# Mutational analysis of a minibinder against a TfoX/Sxy family protein

The target is a TfoX/Sxy family protein from Chloroflexota, possibly a single domain of it.

Target sequence: MADWPKKDGALIERVDGLLSIAPVRRKNMFGTAAWFLESNDMMFVGAWGEGIMVRVGEGRTKGLIESGDAEPFDPMGGRPMREYVFIGGHRIAEDDELLSWLDEASDFAGTLPPKKKKSKKTTLQAKQDNPNLERAH

Starting binder sequence: SKEKEKILLRMSKKMYKKLQKKGLKDLDEELFIRFFFFSFSDHENPEKIPEEELDNFENFIEEYYKNTKN

Computed backbone of the complex, before any changes:
Amino acid sequence: MADWPKKDGALIERVDGLLSIAPVRRKNMFGTAAWFLESNDMMFVGAWGEGIMVRVGEGRTKGLIESGDAEPFDPMGGRPMREYVFIGGHRIAEDDELLSWLDEASDFAGTLPPKKKKSKKTTLQAKQDNPNLERAH
Amino acid sequence: SKEKEKILLRMSKKMYKKLQKKGLKDLDEELFIRFFFFSFSDHENPEKIPEEELDNFENFIEEYYKNTKN
């Protein structure tokens, strides 16, 4: 049975702080926070209980799990995700440890093709993305 | 909050059917519904859940199944 952890607000704020100058966006995901690259809208890290789930790719995921340096990430209790690992809170106690994981995950996610976007946003969103709406904005 | 649970259940089943039509035929319904509840039960009014949050959740489930099927 899957037993999903409650979010940790302090961890979320900490990750936000370390990513404050990076071109990323934070979104609500599965009851917690996850961070996406602005360039391709791909998720690269999520807060998960006292630790983080990070997207590092299939080969790196296998290596990390085999070496015992990270744990499988299996949010639905079926099969571990191939490109993601879970890093326990003890392994990110220092900011440089956490930053190292954030950098690796963002680098990997940056190699991914952008996901398809829906055209649900309206003229209002286009105005926000274009400051010269009607030249009067 | 039995009313909230009924609304969440209805929403989760609707999304489950949508995901099955998209080809996720092996998605475990009971597990999906439980994860849906975990993800959205903090919302006081399920009918006010932002569409972006629902879309992000749905996209993650699709990715989960694509990334675990091989």
């Amino acid at each position: 049975m899957a037993d999903w952890p409650k979010k940790d607000g302090a961890l979320i704020e900490r990750v936000d702080g370390l990513l404050s100058i990076a071109p990323v966006r934070r979104k609500n995901m599965f009851g917690t926070a996850a961070w996406f690259l602005e360039s391709n809208d791909m998720m690269f890290v999520g807060a998960w209980g006292e630790g983080i789930m990070v997207r590092v790719g299939e080969g790196r995921t296998k290596g990390l799990i085999e070496s015992g340096d990270a744990e499988p990430f299996d949010p639905m209790g079926g099969r571990p995700m191939r490109e993601y690992v879970f890093i326990g809170g003890h392994r990110i106690a220092e900011d440089d440890e956490l930053l190292s994981w954030l950098d690796e995950a963002s680098d990997f996610a940056g190699t991914l093709p952008p996901k398809k976007k829906k055209s649900k946003k309206t003229t209002l969103q286009a105005k926000q993305d274009n400051p010269n709406l009607e030249r009067a904005h | 909050s039995k009313e909230k649970e009924k609304i969440l259940l209805r929403m989760s089943k609707k999304m489950y059917k949508k995901l099955q039509k998209k080809g996720l035929k092996d998605l475990d319904e009971e597990l999906f519904i439980r994860f849906f509840f975990f993800s959205f039960s903090d919302h006081e009014n399920p009918e006010k859940i932002p569409e972006e949050e629902l879309d992000n959740f749905e996209n993650f489930i699709e990715e989960y199944y694509k990334n675990t099927k091989n």

All structures described here, and every gain, loss or absence of effect, are computed estimates rather than measurements.

1. The starting design is the first template, the best design so far on which mutations are made. N45D changes a binder loop residue that has no lasting contact with the target. Predicted affinity is essentially unchanged, and the template is kept. D45 also stays clear of the target, which probably explains why the added charge matters little.

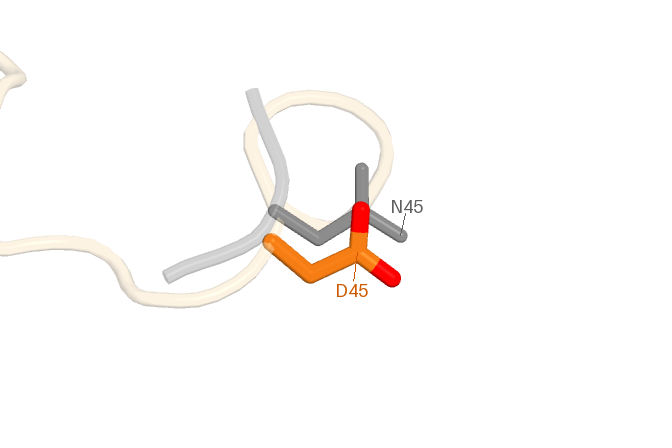
The N45D site, with no target residue near enough to draw; close-ups show old side chains in gray, new ones in orange and target residues in blue. Only one of the repeated predictions is pictured each time, with dashes for its possible hydrogen bonds; only those that persist from model to model count as bonds in the text.

2. F35I and F60I replace two binder phenylalanines. F35, in helix 2, rests against target W4, F30, W48 and M76, and F60, in helix 3, against target F30, M43 and M81. The pair is predicted to destabilize the complex severely. No reliable pose emerges; the smaller, branched isoleucines may cover these hydrophobic surfaces poorly, although their effects cannot be separated.

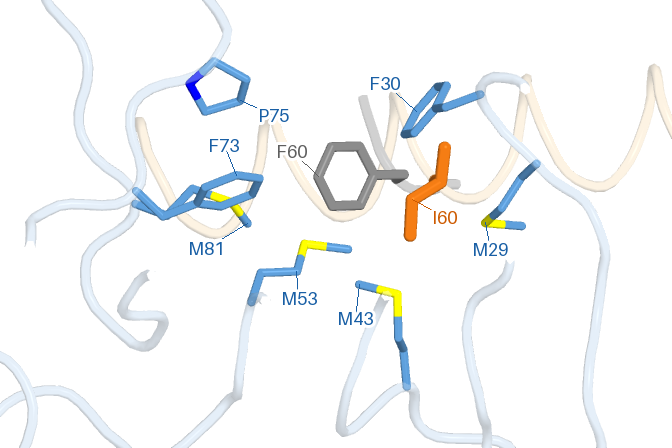
F60I among target residues including M29, F30, M43 and M81.

3. L27Y alters a binder loop residue that grazes target M76, while E63W replaces a helix 3 glutamate salt-bridged to target R55. Predicted affinity decreases. Y27 lies against target M76 and W63 against M81 and Y84, but the binder shifts, and its E52 no longer pairs with target K27. The added packing apparently fails to repay the lost salt bridges.

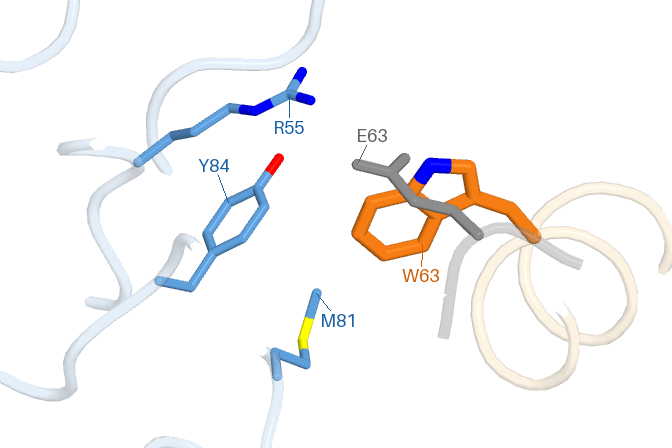
E63W with target R55, M81 and Y84.

4. F35Y adds a hydroxyl to the binder ring that contacts target W4, F30, W48 and M76. The mutation is predicted to impair binding. The variant cannot be placed with confidence, but one plausible cost is the burial of a polar group in hydrophobic surroundings.

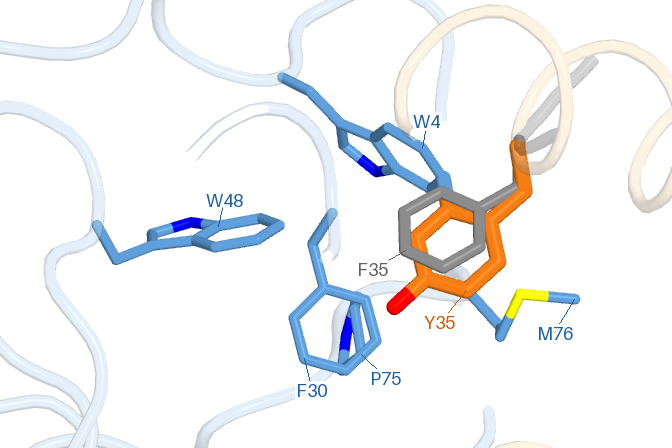
F35Y with target W4, F30, W48, P75 and M76.

5. This step combines R34W in helix 2 with D55E in helix 3. Binder R34 touches target W4 and hydrogen-bonds to the A2 backbone, whereas binder D55 only brushes target K118. Together the mutations are predicted to destabilize the complex. W34 keeps the W4 contact without the hydrogen bond, a possible source of the loss, and E55 remains peripheral.

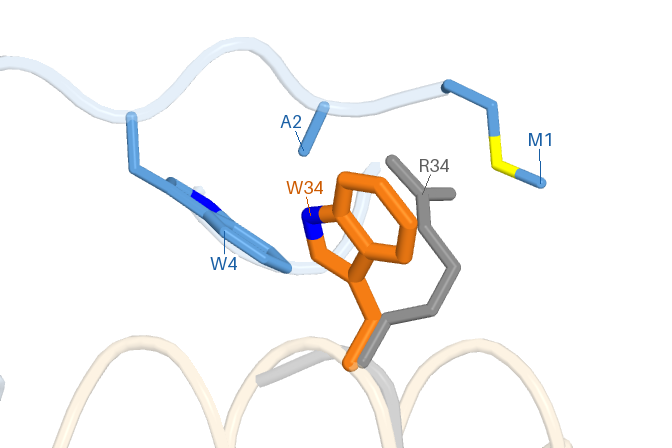
R34W beside target M1, A2 and W4.

6. R34E reverses the charge beside target A2 and W4, and N67Q lengthens a helix 3 residue whose backbone hydrogen-bonds to target R82. The pair is predicted to improve binding and enters the template. E34 preserves the arginine's contacts. Q67 keeps the backbone bond, lies against target M81, E83 and Y84, and adds hydrogen bonds to E83 and the R82 and E83 backbones, although binder Y64 loses its bond to target D74. Glutamine's reach probably helps, but this step does not isolate it.

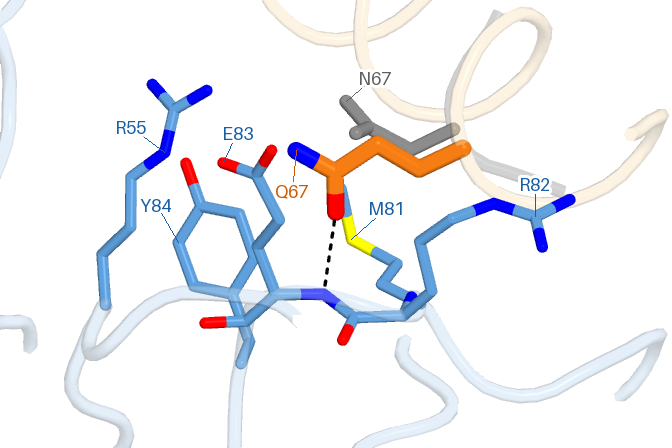
N67Q with target R55, M81, R82, E83 and Y84.

7. E34V and Q67M put nonpolar side chains where binder E34 meets target A2 and W4 and binder Q67 meets the target stretch from M81 to Y84. Predicted affinity decreases sharply. Without a dependable pose the cause is uncertain, though neither replacement can reproduce its predecessor's side-chain hydrogen bonding.

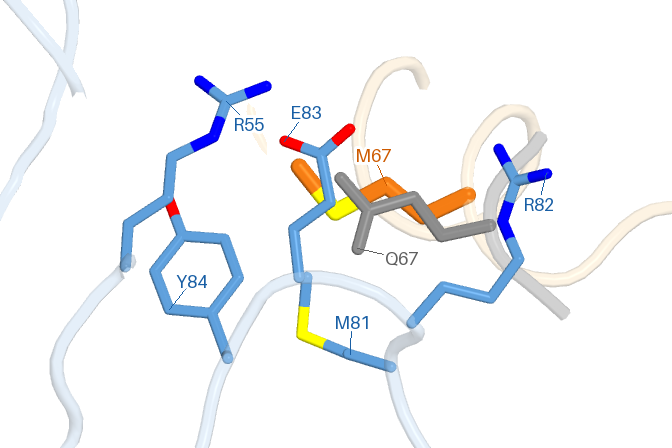
Q67M with target R55 and residues M81 to Y84.

8. F60V shrinks the helix 3 residue that, in this template, contacts target M29, F30, M43, P75 and M81. It is predicted to impair binding severely. V60 reaches only M29 and F30. Binder F57 and I61 now meet target F30, but binder Q67 loses its M81 contact and its bonds to the target backbone. The large ring seems both to fill the site and to keep the helix seated.

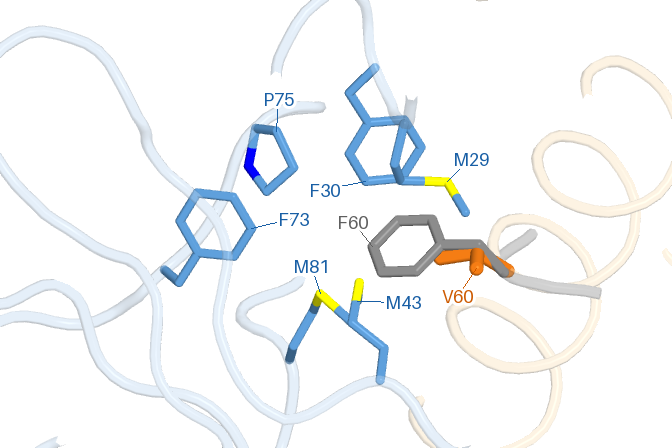
F60V with target M29, F30, M43, F73, P75 and M81.

9. F57L replaces a helix 3 phenylalanine that only skims target M29. The mutation is predicted to stabilize the complex and is carried forward. L57 has no persistent target contact, yet binder N56 gains contact with target K27 and a hydrogen bond to the N28 backbone, and binder I61 reaches target M76. The benefit is probably indirect, with reduced bulk letting neighbors settle against the target.

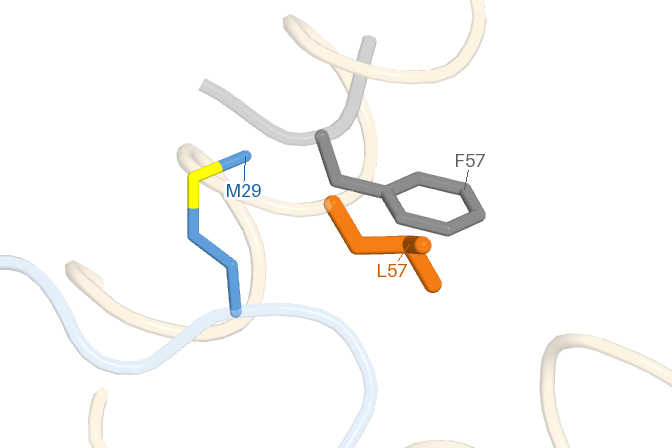
F57L beside target M29.

10. F35Y is applied to the updated template, where binder F35 still contacts target W4, F30, W48 and M76. Predicted affinity decreases. Y35 retains these partners and adds target P75, but forms no hydrogen bond with the target. An unsatisfied hydroxyl would account for both this result and step 4.

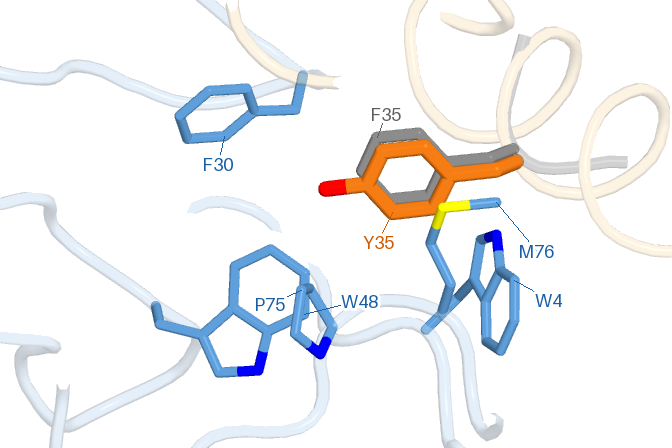
F35Y among target W4, F30, W48, P75 and M76.

11. F32N places a small polar residue in helix 2, where binder F32 makes only glancing contact with target M76. The change is predicted to destabilize the complex greatly. N32 has no stable target contact and the pose moves: binder L31 loses target M76, and binder E34 and F35 lose target W4, while binder I33 and F36 take over those partners. F32 may support the binder's own helical packing.

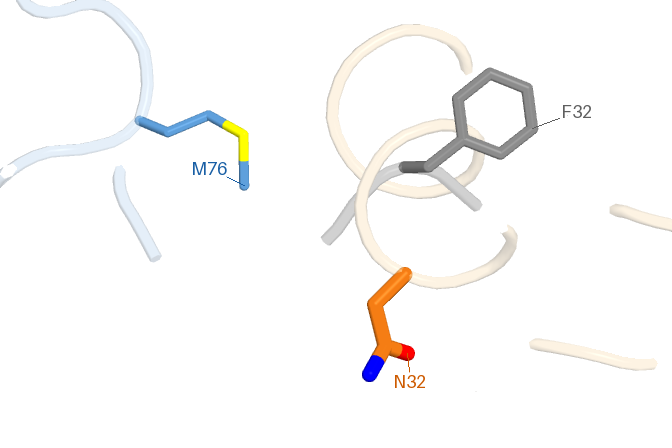
F32N beside target M76.

12. N56M removes a helix 3 amide that lies against target K27 and M29 and hydrogen-bonds to the N28 backbone. It is predicted to impair binding. M56 contacts target K27, M29 and F36 but lacks that bond, and binder E63 loses its bond to target Y84. These polar losses seem to outweigh the gains, which include a salt bridge from binder E52 to target K27.

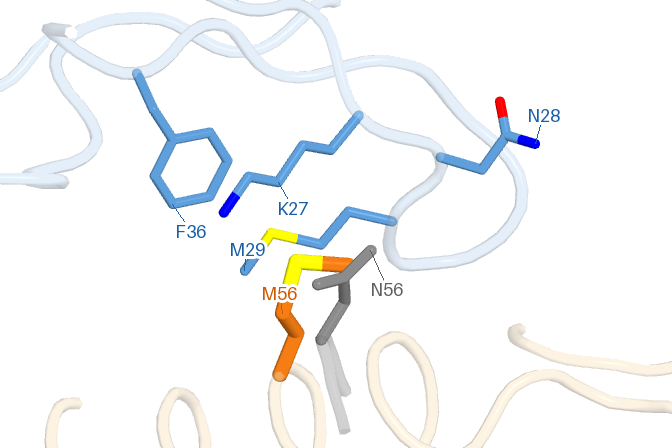
N56M with target K27, N28, M29 and F36.

13. S39N enlarges a helix 2 residue touching target F30, and N56F puts a ring at the binder position beside target K27, N28 and M29. A large decrease in predicted affinity follows. N39 adds a bond to the target F30 backbone, and F56 meets target M29, F30, F36 and M43. However, the N28 bond disappears and binder F35 loses target W48, suggesting that the combined bulk disturbs the fit.

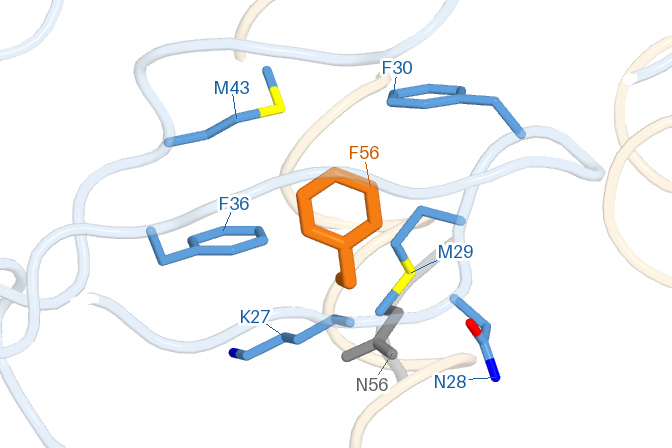
N56F with target K27, N28, M29, F30, F36 and M43.

14. Q67N restores the original residue where binder Q67 engages target M81 to Y84. The reversion is predicted to destabilize the complex. N67 retains only a backbone hydrogen bond to target R82, and a new salt bridge from binder D26 to target R79 does not compensate. This single mutation supports the inference that glutamine's extra methylene contributes to the gain in step 6.

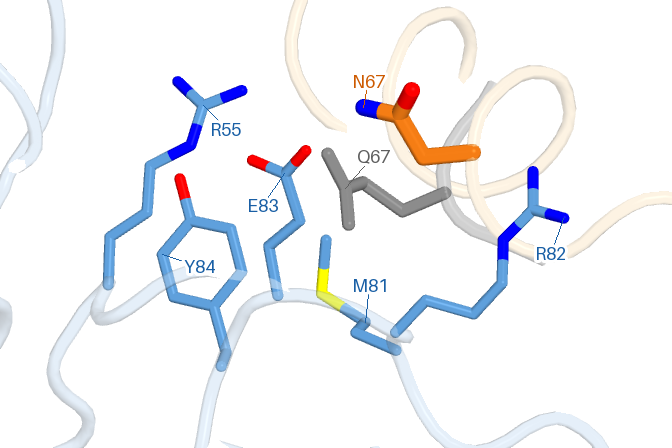
Q67N with target R55, M81, R82, E83 and Y84.

15. F60R and E63Y both alter helix 3, where F60 contacts target M29, F30, M43, P75 and M81, and E63 bonds to target R55 and Y84. They are predicted to impair binding severely. No trustworthy pose is obtained; a charge in the hydrophobic site and the loss of a salt bridge could both contribute.

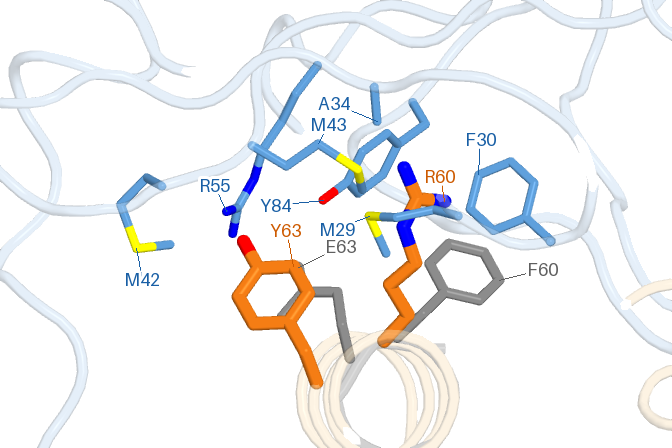
F60R and E63Y laid onto the earlier design's pose, with target residues including F30, M43, R55 and Y84.

16. F38H substitutes a more polar ring for a helix 2 phenylalanine resting on target W4 and F30. The effect on predicted affinity is neutral, so the template keeps F38. H38 still meets W4 and hydrogen-bonds to the F30 backbone, which may offset the lost packing.

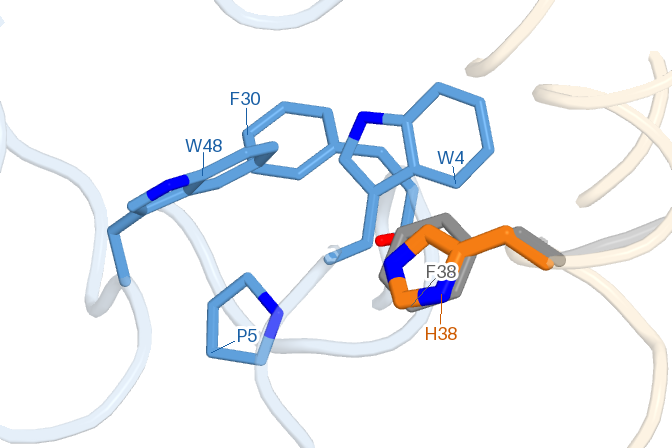
F38H with target W4, P5, F30 and W48.

17. N56E changes the binder amide bonded to the target N28 backbone, and F60I changes the ring spanning target M29, F30, M43, P75 and M81. Predicted affinity decreases steeply. E56 forms a salt bridge with target K27, but loses the N28 bond and approaches the like-charged target D41. I60 touches only F30. The reduced packing resembles step 8, although either mutation may contribute.

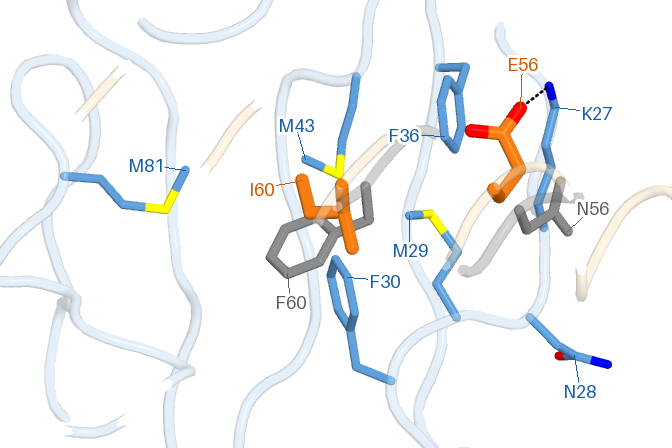
N56E and F60I with target residues including K27, N28, F30 and M81.

18. F35L replaces the binder ring against target W4, F30, W48 and M76, while Q67N shortens the side chain along target M81 to Y84. The combination is predicted to destabilize the complex strongly. L35 misses W48, N67 scarcely reaches the target, and binder F60 loses target P75 and M81. The loss exceeds that of Q67N alone, suggesting that leucine is too small to replace F35.

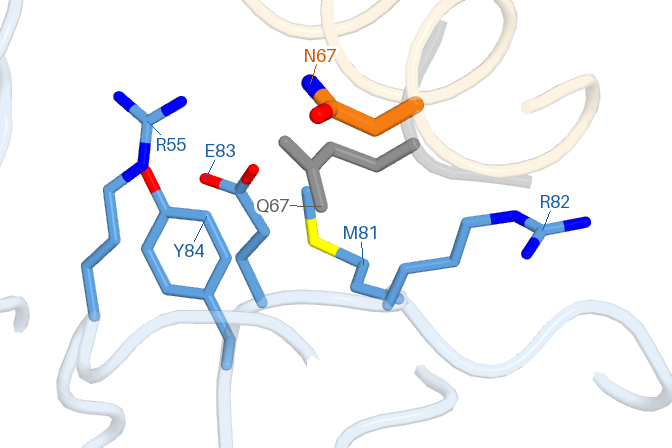
Q67N beside target R55 and residues M81 to Y84.

The best design is the template established in step 9. It carries R34E, F57L and N67Q, and its predicted affinity is much higher than that of the starting design.

Final binder sequence: SKEKEKILLRMSKKMYKKLQKKGLKDLDEELFIEFFFFSFSDHENPEKIPEEELDNLENFIEEYYKQTKN

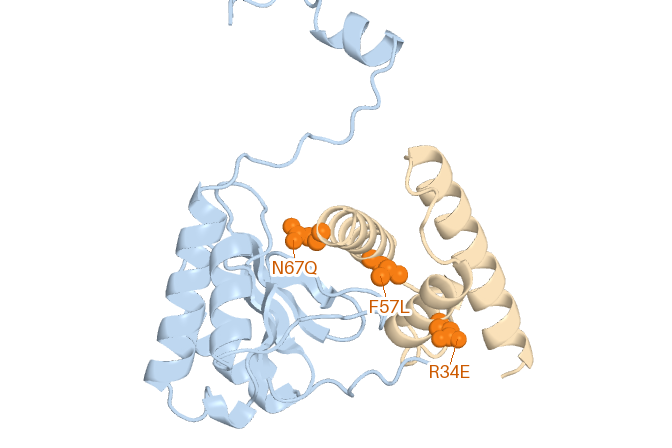
The final complex, with the target pale blue, the binder pale orange and the side chains changed by R34E, F57L and N67Q as orange spheres.

The predictions favor a hydrophobic center built on binder F35, against target W4, F30, W48 and M76, and binder F60, against target M29, F30, M43, P75 and M81. Around it they favor well-matched polar binder residues: asparagine at 56 for the target N28 backbone, glutamine at 67 for target M81 to Y84, and probably glutamate at 63 for target R55. Binder position 38 accepts phenylalanine or histidine, and position 34 accommodates glutamate, whose individual contribution is untested. At the margin of the interface, leucine is preferred at binder position 57 and phenylalanine at 32.

The predictions disfavor smaller or more polar replacements for binder F35 and F60, a small polar residue at 32, and the exchange of hydrogen-bonding side chains for hydrophobic bulk, even when that bulk adds contacts.